The target was a carboxylate--amine ligase from Eubacteriales, possibly a single domain of it.

Target sequence: MNKYILYRNGVYEENEDDGEGREAEELVAVEYGQALDDVLEDILRDIRDDLTSMDEYAKCGADAYGPIDEDYDNAPFNFMGVVIPPAAEKNILIDYTVEVEEQ

Starting minibinder sequence: LPSASDEDDQVLVRVEIARRSAENDRMLEELRGRPDMVVRVINPRKDEEKGTVRVYIIVYAAARDAVIDYLERNPDVLQIKVGRRGRSPSR

Predicted starting complex, target first:
Amino acid sequence: MNKYILYRNGVYEENEDDGEGREAEELVAVEYGQALDDVLEDILRDIRDDLTSMDEYAKCGADAYGPIDEDYDNAPFNFMGVVIPPAAEKNILIDYTVEVEEQ
Amino acid sequence: LPSASDEDDQVLVRVEIARRSAENDRMLEELRGRPDMVVRVINPRKDEEKGTVRVYIIVYAAARDAVIDYLERNPDVLQIKVGRRGRSPSR
């Protein structure tokens, strides 16, 4: 049994200067399972929910992708959130990691 | 053109490019010119001149291999990594 811990790390805006994006590791969610495959859809949903729970993104489209490189074996795993603002063509990318703790 | 089902699934393609250049910008613009294959080309940094450039490309799953093959023709493309999308039916 493994504990999967989802953190939100960095925010990047499309084609802007770095914009002074806040770089903070924030705990988003915890899932429990035998392997990443068992919790994968839960993690991807947790990312989408995290994106839409923030007031500045509440009216945006949100997608989640990962694990990056389709790496299911080597923690920490990298995931990406994508926010699509309704009024602009600029996407916002949010970097996530999933750390693993064995029981 | 592909329609609904798994053919409408999207993947994220992360690309590491050795340098910003006019040739590499044209590569990205050609991809933007194919909305039948490419949903978005996302470059999170505007002024990166000192090192590799990281670009994120959202493509239809059916076009994944074709986009990767196109990218691999460019010797400046150092790395390509793919991430699957969360399933829509779960919300």

All structures and binding effects here were model predictions, and experiments might show otherwise.

## Candidate 1: Val11 and Leu12

The binder received alanine in place of both Val11, which grazed target Tyr65, and Leu12, which rested against it. Relative to the starting design, the first incumbent, predicted affinity was greatly lowered. No reliable pose emerged. Lost nonpolar cover for Tyr65 or a weakened binder strand may have been responsible.

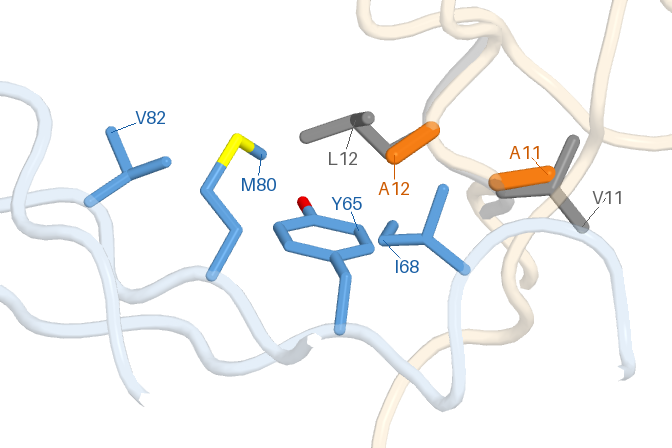
Alanine in place of binder Val11 and Leu12 (old side chains gray, new orange), with target Tyr65, Ile68, Met80 and Val82 (blue). Only one of the repeated predictions is pictured each time, with dashes for its possible hydrogen bonds; the text follows the consensus of the predictions, so the two can differ.

## Candidate 2: Ile17 and Arg45

Methionine went in place of Ile17, which had no steady target contact, and isoleucine in place of Arg45, which skimmed target Asn15, Glu16 and Asp18. Computed affinity improved, and this became the incumbent.

Met17 made no steady contact either, but Ile45 lay against target Tyr12, Glu13, Glu14 and Asp18. Binder Leu12 reached target Met80, Arg20 reached Asn15 and Arg40 reached Ile84, while Arg14 lost its hydrogen bond to target Asn78. A beta-branched residue at 45 plausibly steadied its strand against the target, though neither mutation was tested alone.

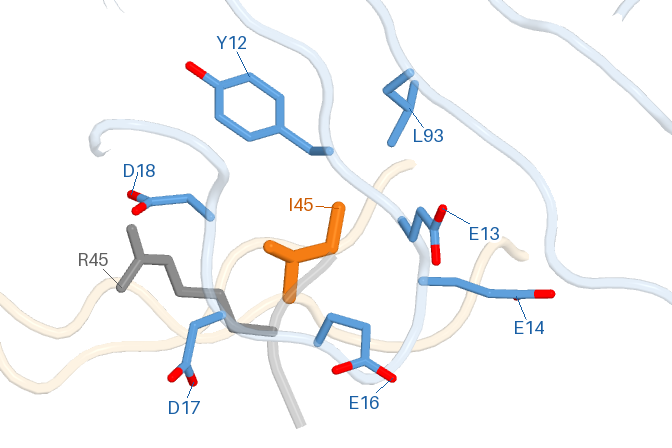
Isoleucine in place of binder Arg45, with target Tyr12, Glu13, Glu14 and Asp18.

## Candidate 3: Lys46

Proline went in place of Lys46, which touched target Asp17 and shared backbone hydrogen bonds with Glu16 and Asp18. This yielded a binder predicted to grip less firmly than the incumbent. Pro46 kept none of those contacts, and the nearby bond from binder Pro44 to target Asn15 also vanished. Proline has no amide hydrogen to donate, which probably disrupted the backbone pairing.

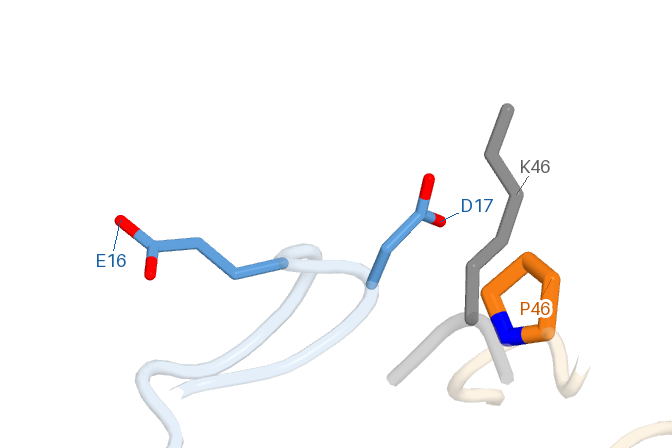
Proline in place of binder Lys46, with target Glu16 and Asp17.

## Candidate 4: Arg14 and Ser88

This candidate had glutamate in place of Arg14, which brushed target Ile68, and proline in place of Ser88, which had no lasting partner. It was expected to bind about as avidly as the incumbent, which stayed. Glu14 still brushed Ile68 and Pro88 remained free, suggesting that position 14 was peripheral enough to accept a charge reversal.

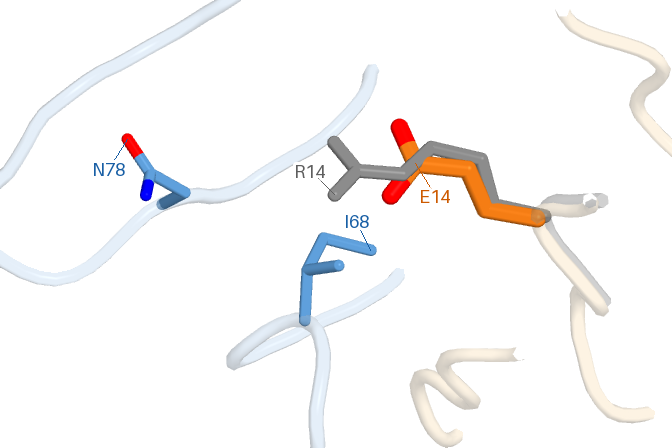
Glutamate in place of binder Arg14, with target Ile68 and Asn78.

## Candidate 5: Ile42 and Arg85

Valine went in place of Ile42, which sat against target Glu14, Asn91 and Leu93, and lysine in place of Arg85, which formed a salt bridge with target Asp63 and leaned on Tyr65. The modelled interaction was undermined. Both new residues kept those partners, although binder Arg84 left target Leu40. The smaller side chains may have fitted less snugly, but the contacts did not single out either.

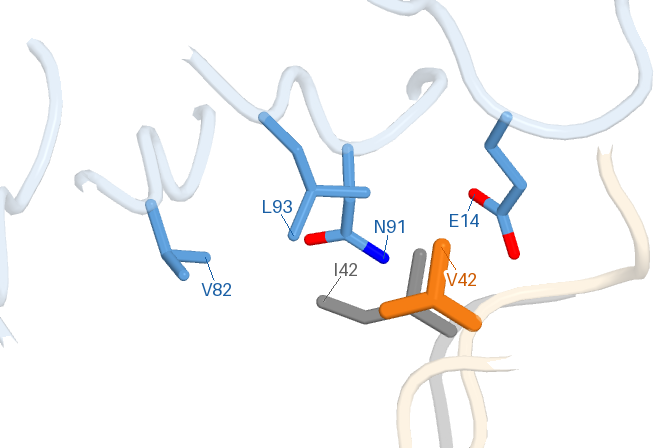
Valine in place of binder Ile42, with target Glu14, Val82, Asn91 and Leu93.

## Candidate 6: Lys46 and Gly83

Next came asparagine in place of Lys46, the backbone partner of target Glu16 and Asp18, and valine in place of Gly83, which lightly touched target Tyr65 through Ile68. Predicted affinity fell far below the incumbent's, and the complex could not be placed with confidence. Gly83 lay between two residues bonded to the target's backbone, so valine may have crowded that pairing, but asparagine could also have contributed.

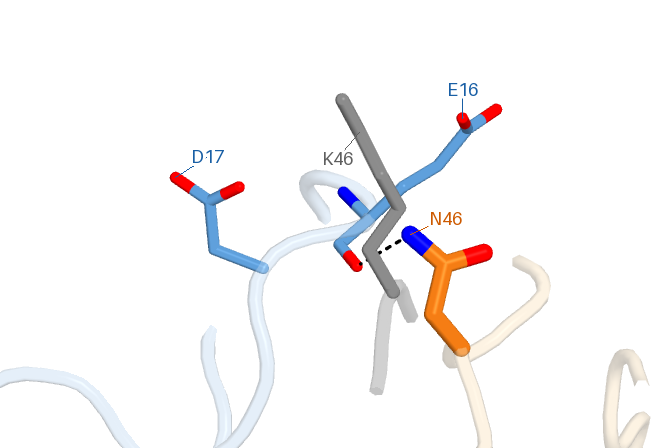
Asparagine in place of binder Lys46, with target Glu16 and Asp17.

## Candidate 7: Arg40 and Arg85

Histidine went in place of Arg40, which rested on target Ile84, and lysine in place of Arg85, the partner of target Asp63 and Tyr65. Computed affinity worsened. Lys85 held both partners, whereas His40 only grazed target Ile84 and Asn91. That pointed tentatively to the shorter, largely uncharged histidine as a poorer match for this acidic target.

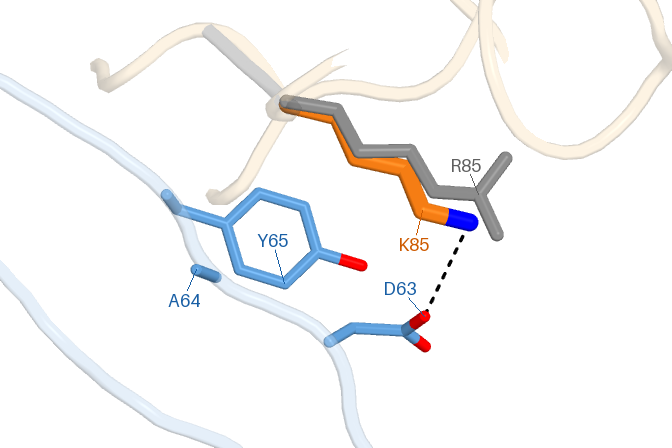
Lysine in place of binder Arg85, with target Asp63, Ala64 and Tyr65.

## Candidate 8: Val11 and Ile45

The mutations were proline in place of Val11, at the edge of target Tyr65, and valine in place of Ile45, which touched target Tyr12, Glu13, Glu14 and Asp18. The binder was predicted to grip about as firmly as the incumbent, which was retained. Pro11 still grazed Tyr65, while Val45 kept only Tyr12. Beta-branching may therefore have mattered more at 45 than breadth of contact.

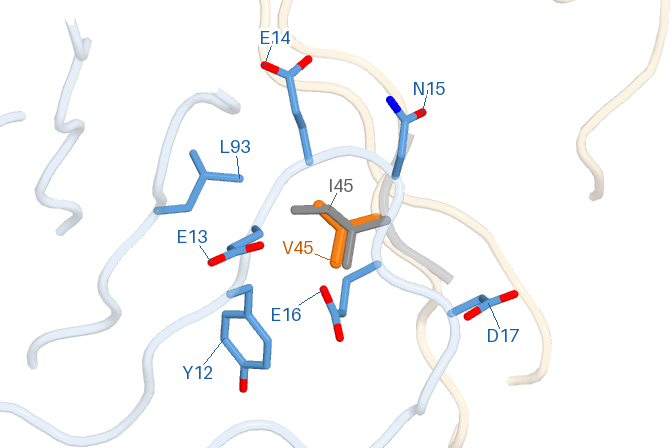
Valine in place of binder Ile45, with target Tyr12 through Asp17 and Leu93.

## Candidate 9: Arg85

Lysine in place of Arg85, which engaged target Asp63 and Tyr65, was now tried alone. This binder was expected to bind about as avidly as the incumbent and was not adopted. Lysine preserved the salt bridge and the packing, so the losses in candidates 5 and 7 probably arose from Val42 and His40, alone or in combination with it.

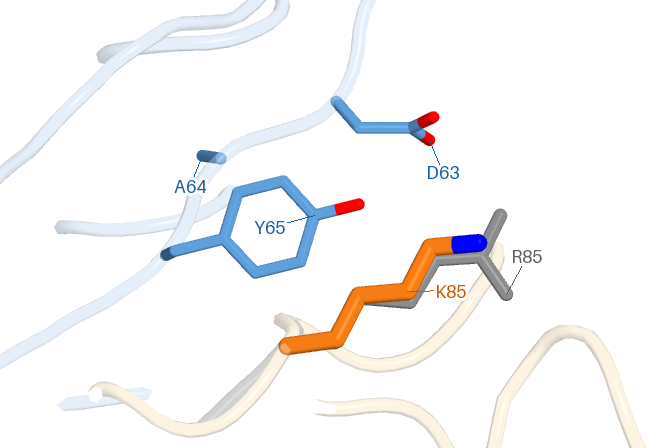
Lysine in place of binder Arg85, with target Asp63, Ala64 and Tyr65.

## Candidate 10: Arg20 and Ile58

Lysine went in place of Arg20, which hydrogen-bonded to target Asn15, and alanine in place of Ile58, which pressed against target Tyr65. The predicted interaction was severely undermined.

Lys20 lost the bond and Ala58 scarcely reached Tyr65. Other contacts shifted: binder Ile42 left target Glu14 and Asn91, while binder Arg14 gained target Ile68 and Asn78. Removing nonpolar bulk beside the tyrosine ring likely altered how the binder sat, though that mutation was not isolated.

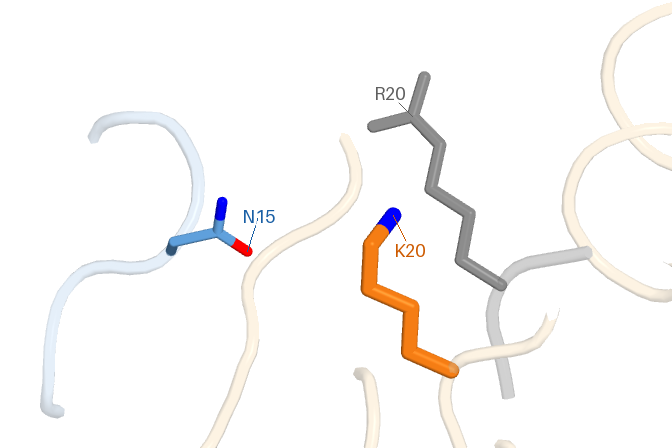
Lysine in place of binder Arg20, with target Asn15.

## Candidate 11: Asn43 and Arg85

Isoleucine went in place of Asn43, which touched target Glu14 and Asn15 and made a backbone hydrogen bond to the former. Tyrosine went in place of Arg85, the partner of target Asp63 and Tyr65. Relative to the incumbent, modelled affinity was sharply lowered.

Ile43 lay against target Glu14, Asn91 and Leu93, apparently displacing binder Ile42 from the first two. Tyr85 kept Tyr65 but could not form the salt bridge. Either change could have been costly.

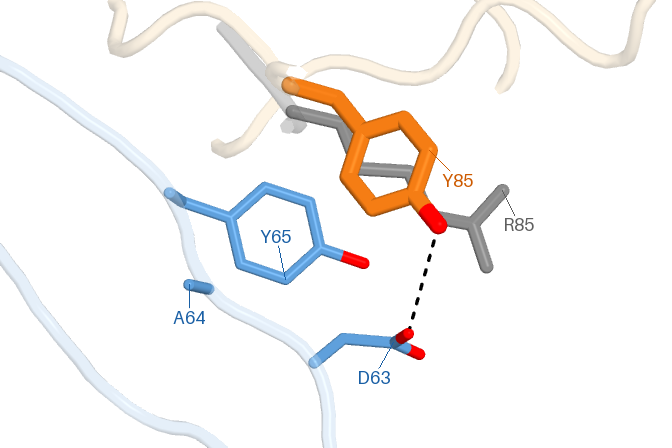
Tyrosine in place of binder Arg85, with target Asp63, Ala64 and Tyr65.

## Candidate 12: Gln10

Phenylalanine went in place of Gln10, which skimmed target Tyr65. Predicted affinity was roughly maintained, and the incumbent stood. The new ring also only skimmed Tyr65. Binder Arg14 regained target Asn78, while Arg20 and Pro44 lost target Asn15 and Arg40 lost target Ile84, suggesting that those contacts were not essential.

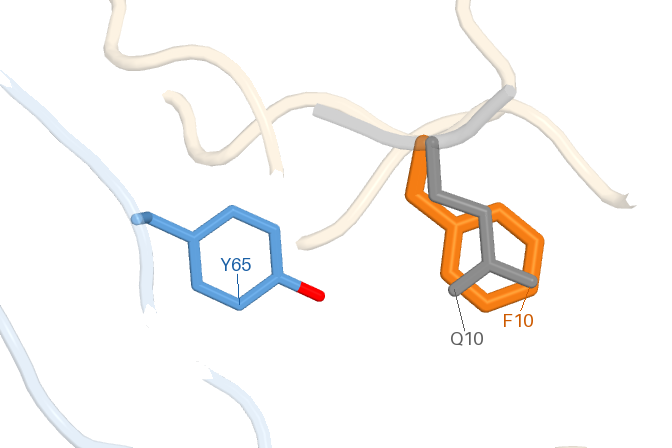
Phenylalanine in place of binder Gln10, with target Tyr65.

## Candidate 13: Arg20 and Arg91

This candidate carried lysine in place of Arg20, bonded to target Asn15, and glutamine in place of Arg91, which had no steady partner. Its computed grip was about as firm as the incumbent's, and neither mutation was kept. Neither new residue held the target. The Asn15 bond again looked dispensable, making Ala58 the likelier cause of the loss in candidate 10.

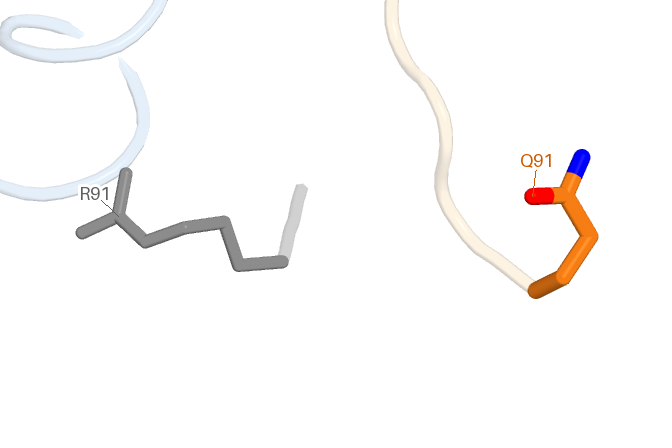
Glutamine in place of binder Arg91, with the old binder laid onto the new pose and no target residue near enough to draw.

## Candidate 14: Asn43

Alanine went in place of Asn43, which bonded to target Glu14 and touched Asn15. The binder was expected to bind about as avidly as the incumbent, which remained. Ala43 made only glancing contact with both, so the asparagine apparently contributed little. Any harm from isoleucine here had more likely come from its shape.

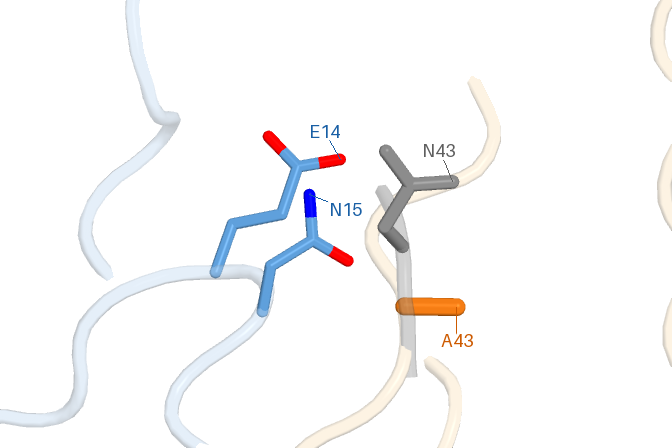
Alanine in place of binder Asn43, with target Glu14 and Asn15.

## Candidate 15: Arg85 and Arg87

Tyrosine went in place of both Arg85, which engaged target Asp63 and Tyr65, and Arg87, which held target Glu41 through a salt bridge, packing and a backbone hydrogen bond. The modelled interaction was badly undermined, leaving no trustworthy pose. Removing both positive charges opposite these carboxylates was the probable cause, though their shares could not be separated.

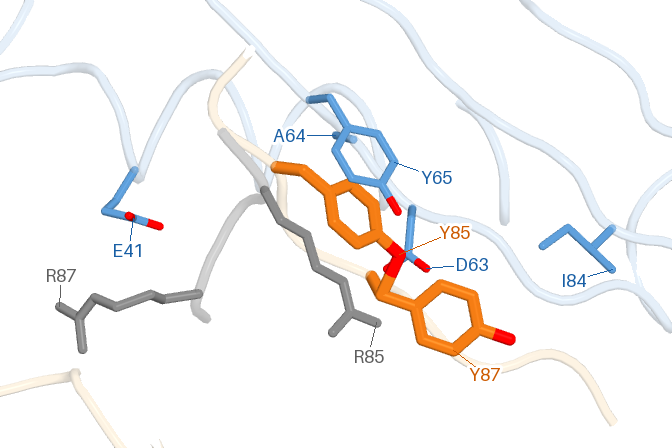
Tyrosine in place of binder Arg85 and Arg87, laid onto the earlier design's pose, with target Glu41, Asp63 and Tyr65.

## Candidate 16: Pro44 and Asp47

Tyrosine went in place of Pro44, backbone-paired with target Asn15, and glutamate in place of Asp47, which sat near the like-charged target Asp18. Predicted affinity was neither clearly raised nor lowered, so the incumbent stayed.

Tyr44 kept the backbone bond, and Glu47 had no steady contact. Binder Lys46 and Arg54 lost their bonds to target Asp18, as did Arg20 to Asn15. Reduced repulsion may have offset those losses.

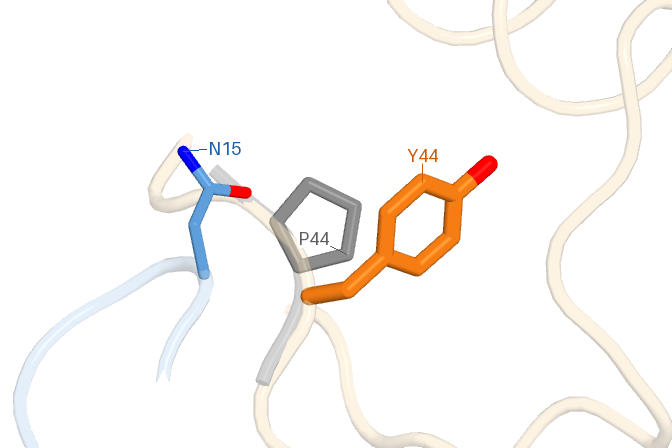
Tyrosine in place of binder Pro44, with target Asn15.

## Candidate 17: Ser88

Aspartate went in place of Ser88, a loop residue with no lasting target contact. Computed affinity improved, and this became the incumbent.

Asp88 only brushed target Arg48, but binder Arg91 gained a salt bridge to target Asp63. Attraction toward Arg48 may have positioned the binder's tail for that bridge, something the uncharged proline in candidate 4 could not offer.

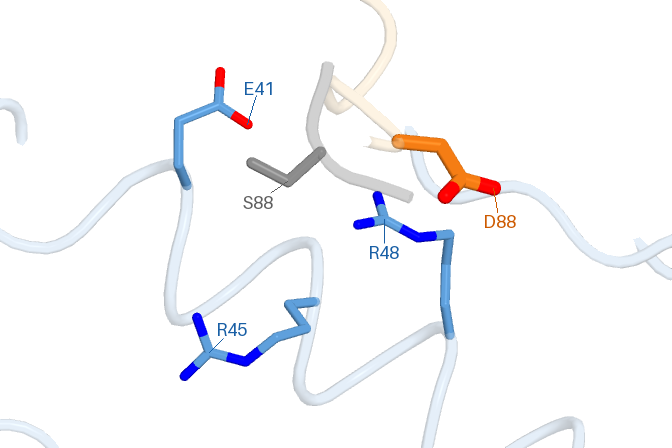
Aspartate in place of binder Ser88, with target Glu41, Arg45 and Arg48.

## Candidate 18: Asn43 and Arg85

Glutamate went in place of Asn43, which hydrogen-bonded to target Glu14 and touched Asn15, and lysine in place of Arg85, still on target Asp63 and Tyr65. This yielded a binder predicted to grip less firmly than the incumbent.

Glu43 kept the backbone bond but brought negative charge beside Glu14. Lys85 kept its bridge to Asp63, while binder Arg91 lost its own. Repulsion was a plausible cause, though lysine may also have mattered once Arg91 shared that partner.

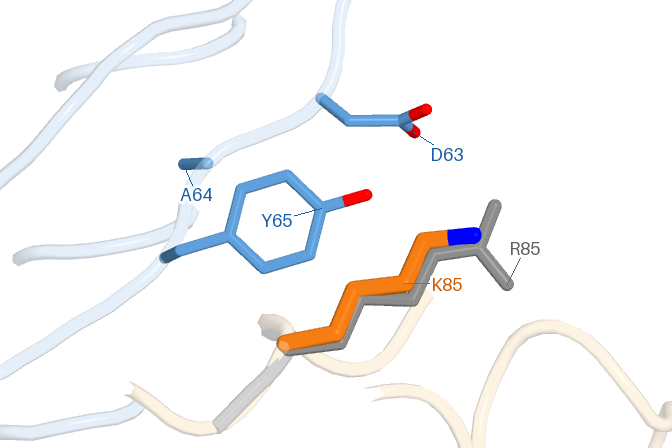
Lysine in place of binder Arg85, with target Asp63, Ala64 and Tyr65.

## The resulting design

Candidate 17 was the best overall, with far better predicted binding than the start. It carried methionine in place of Ile17, isoleucine in place of Arg45 and aspartate in place of Ser88, and its complex was modelled with confidence.

Final sequence: LPSASDEDDQVLVRVEMARRSAENDRMLEELRGRPDMVVRVINPIKDEEKGTVRVYIIVYAAARDAVIDYLERNPDVLQIKVGRRGRDPSR

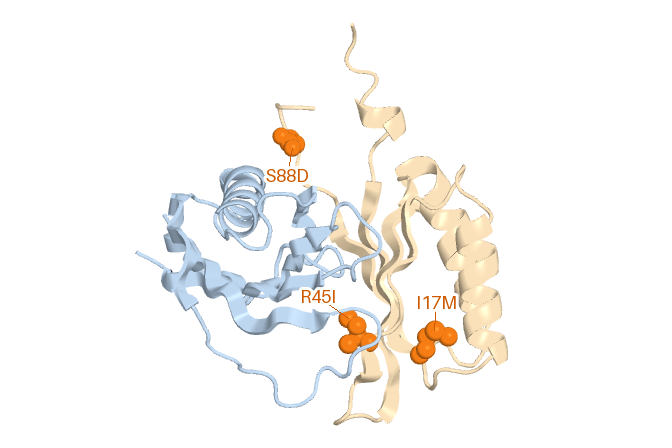
The whole final complex, target pale blue and binder pale orange, with side chains that differ from the start as orange spheres.

## What the target wanted

The predictions favored nonpolar packing supported by two stretches of backbone pairing. Binder Leu12 and Ile58 covered target Tyr65, Ile42 met target Leu93, and the unvaried Tyr56 spanned target Met80 and Leu93. Binder Pro44 and Lys46 paired with target Asn15, Glu16 and Asp18, with isoleucine or valine suiting position 45 between them. Binder Val82, Arg84 and Gly86 paired along target Ala64 to Glu70.

They also favored positive side chains opposite the target's acids, notably binder Arg85 and Arg91 at Asp63 and Arg84 and Arg87 near Glu41, together with aspartate at 88 near target Arg48. Lysine served at 85 while 88 was still serine, and asparagine or alanine served at 43.

Proline at 46 was disfavored on its own. Paired mutations, with less certainty, argued against shrinking binder residues 12, 42 or 58, and against histidine at 40, isoleucine or glutamate at 43, asparagine at 46 with valine at 83, and tyrosine in place of Arg85 and Arg87.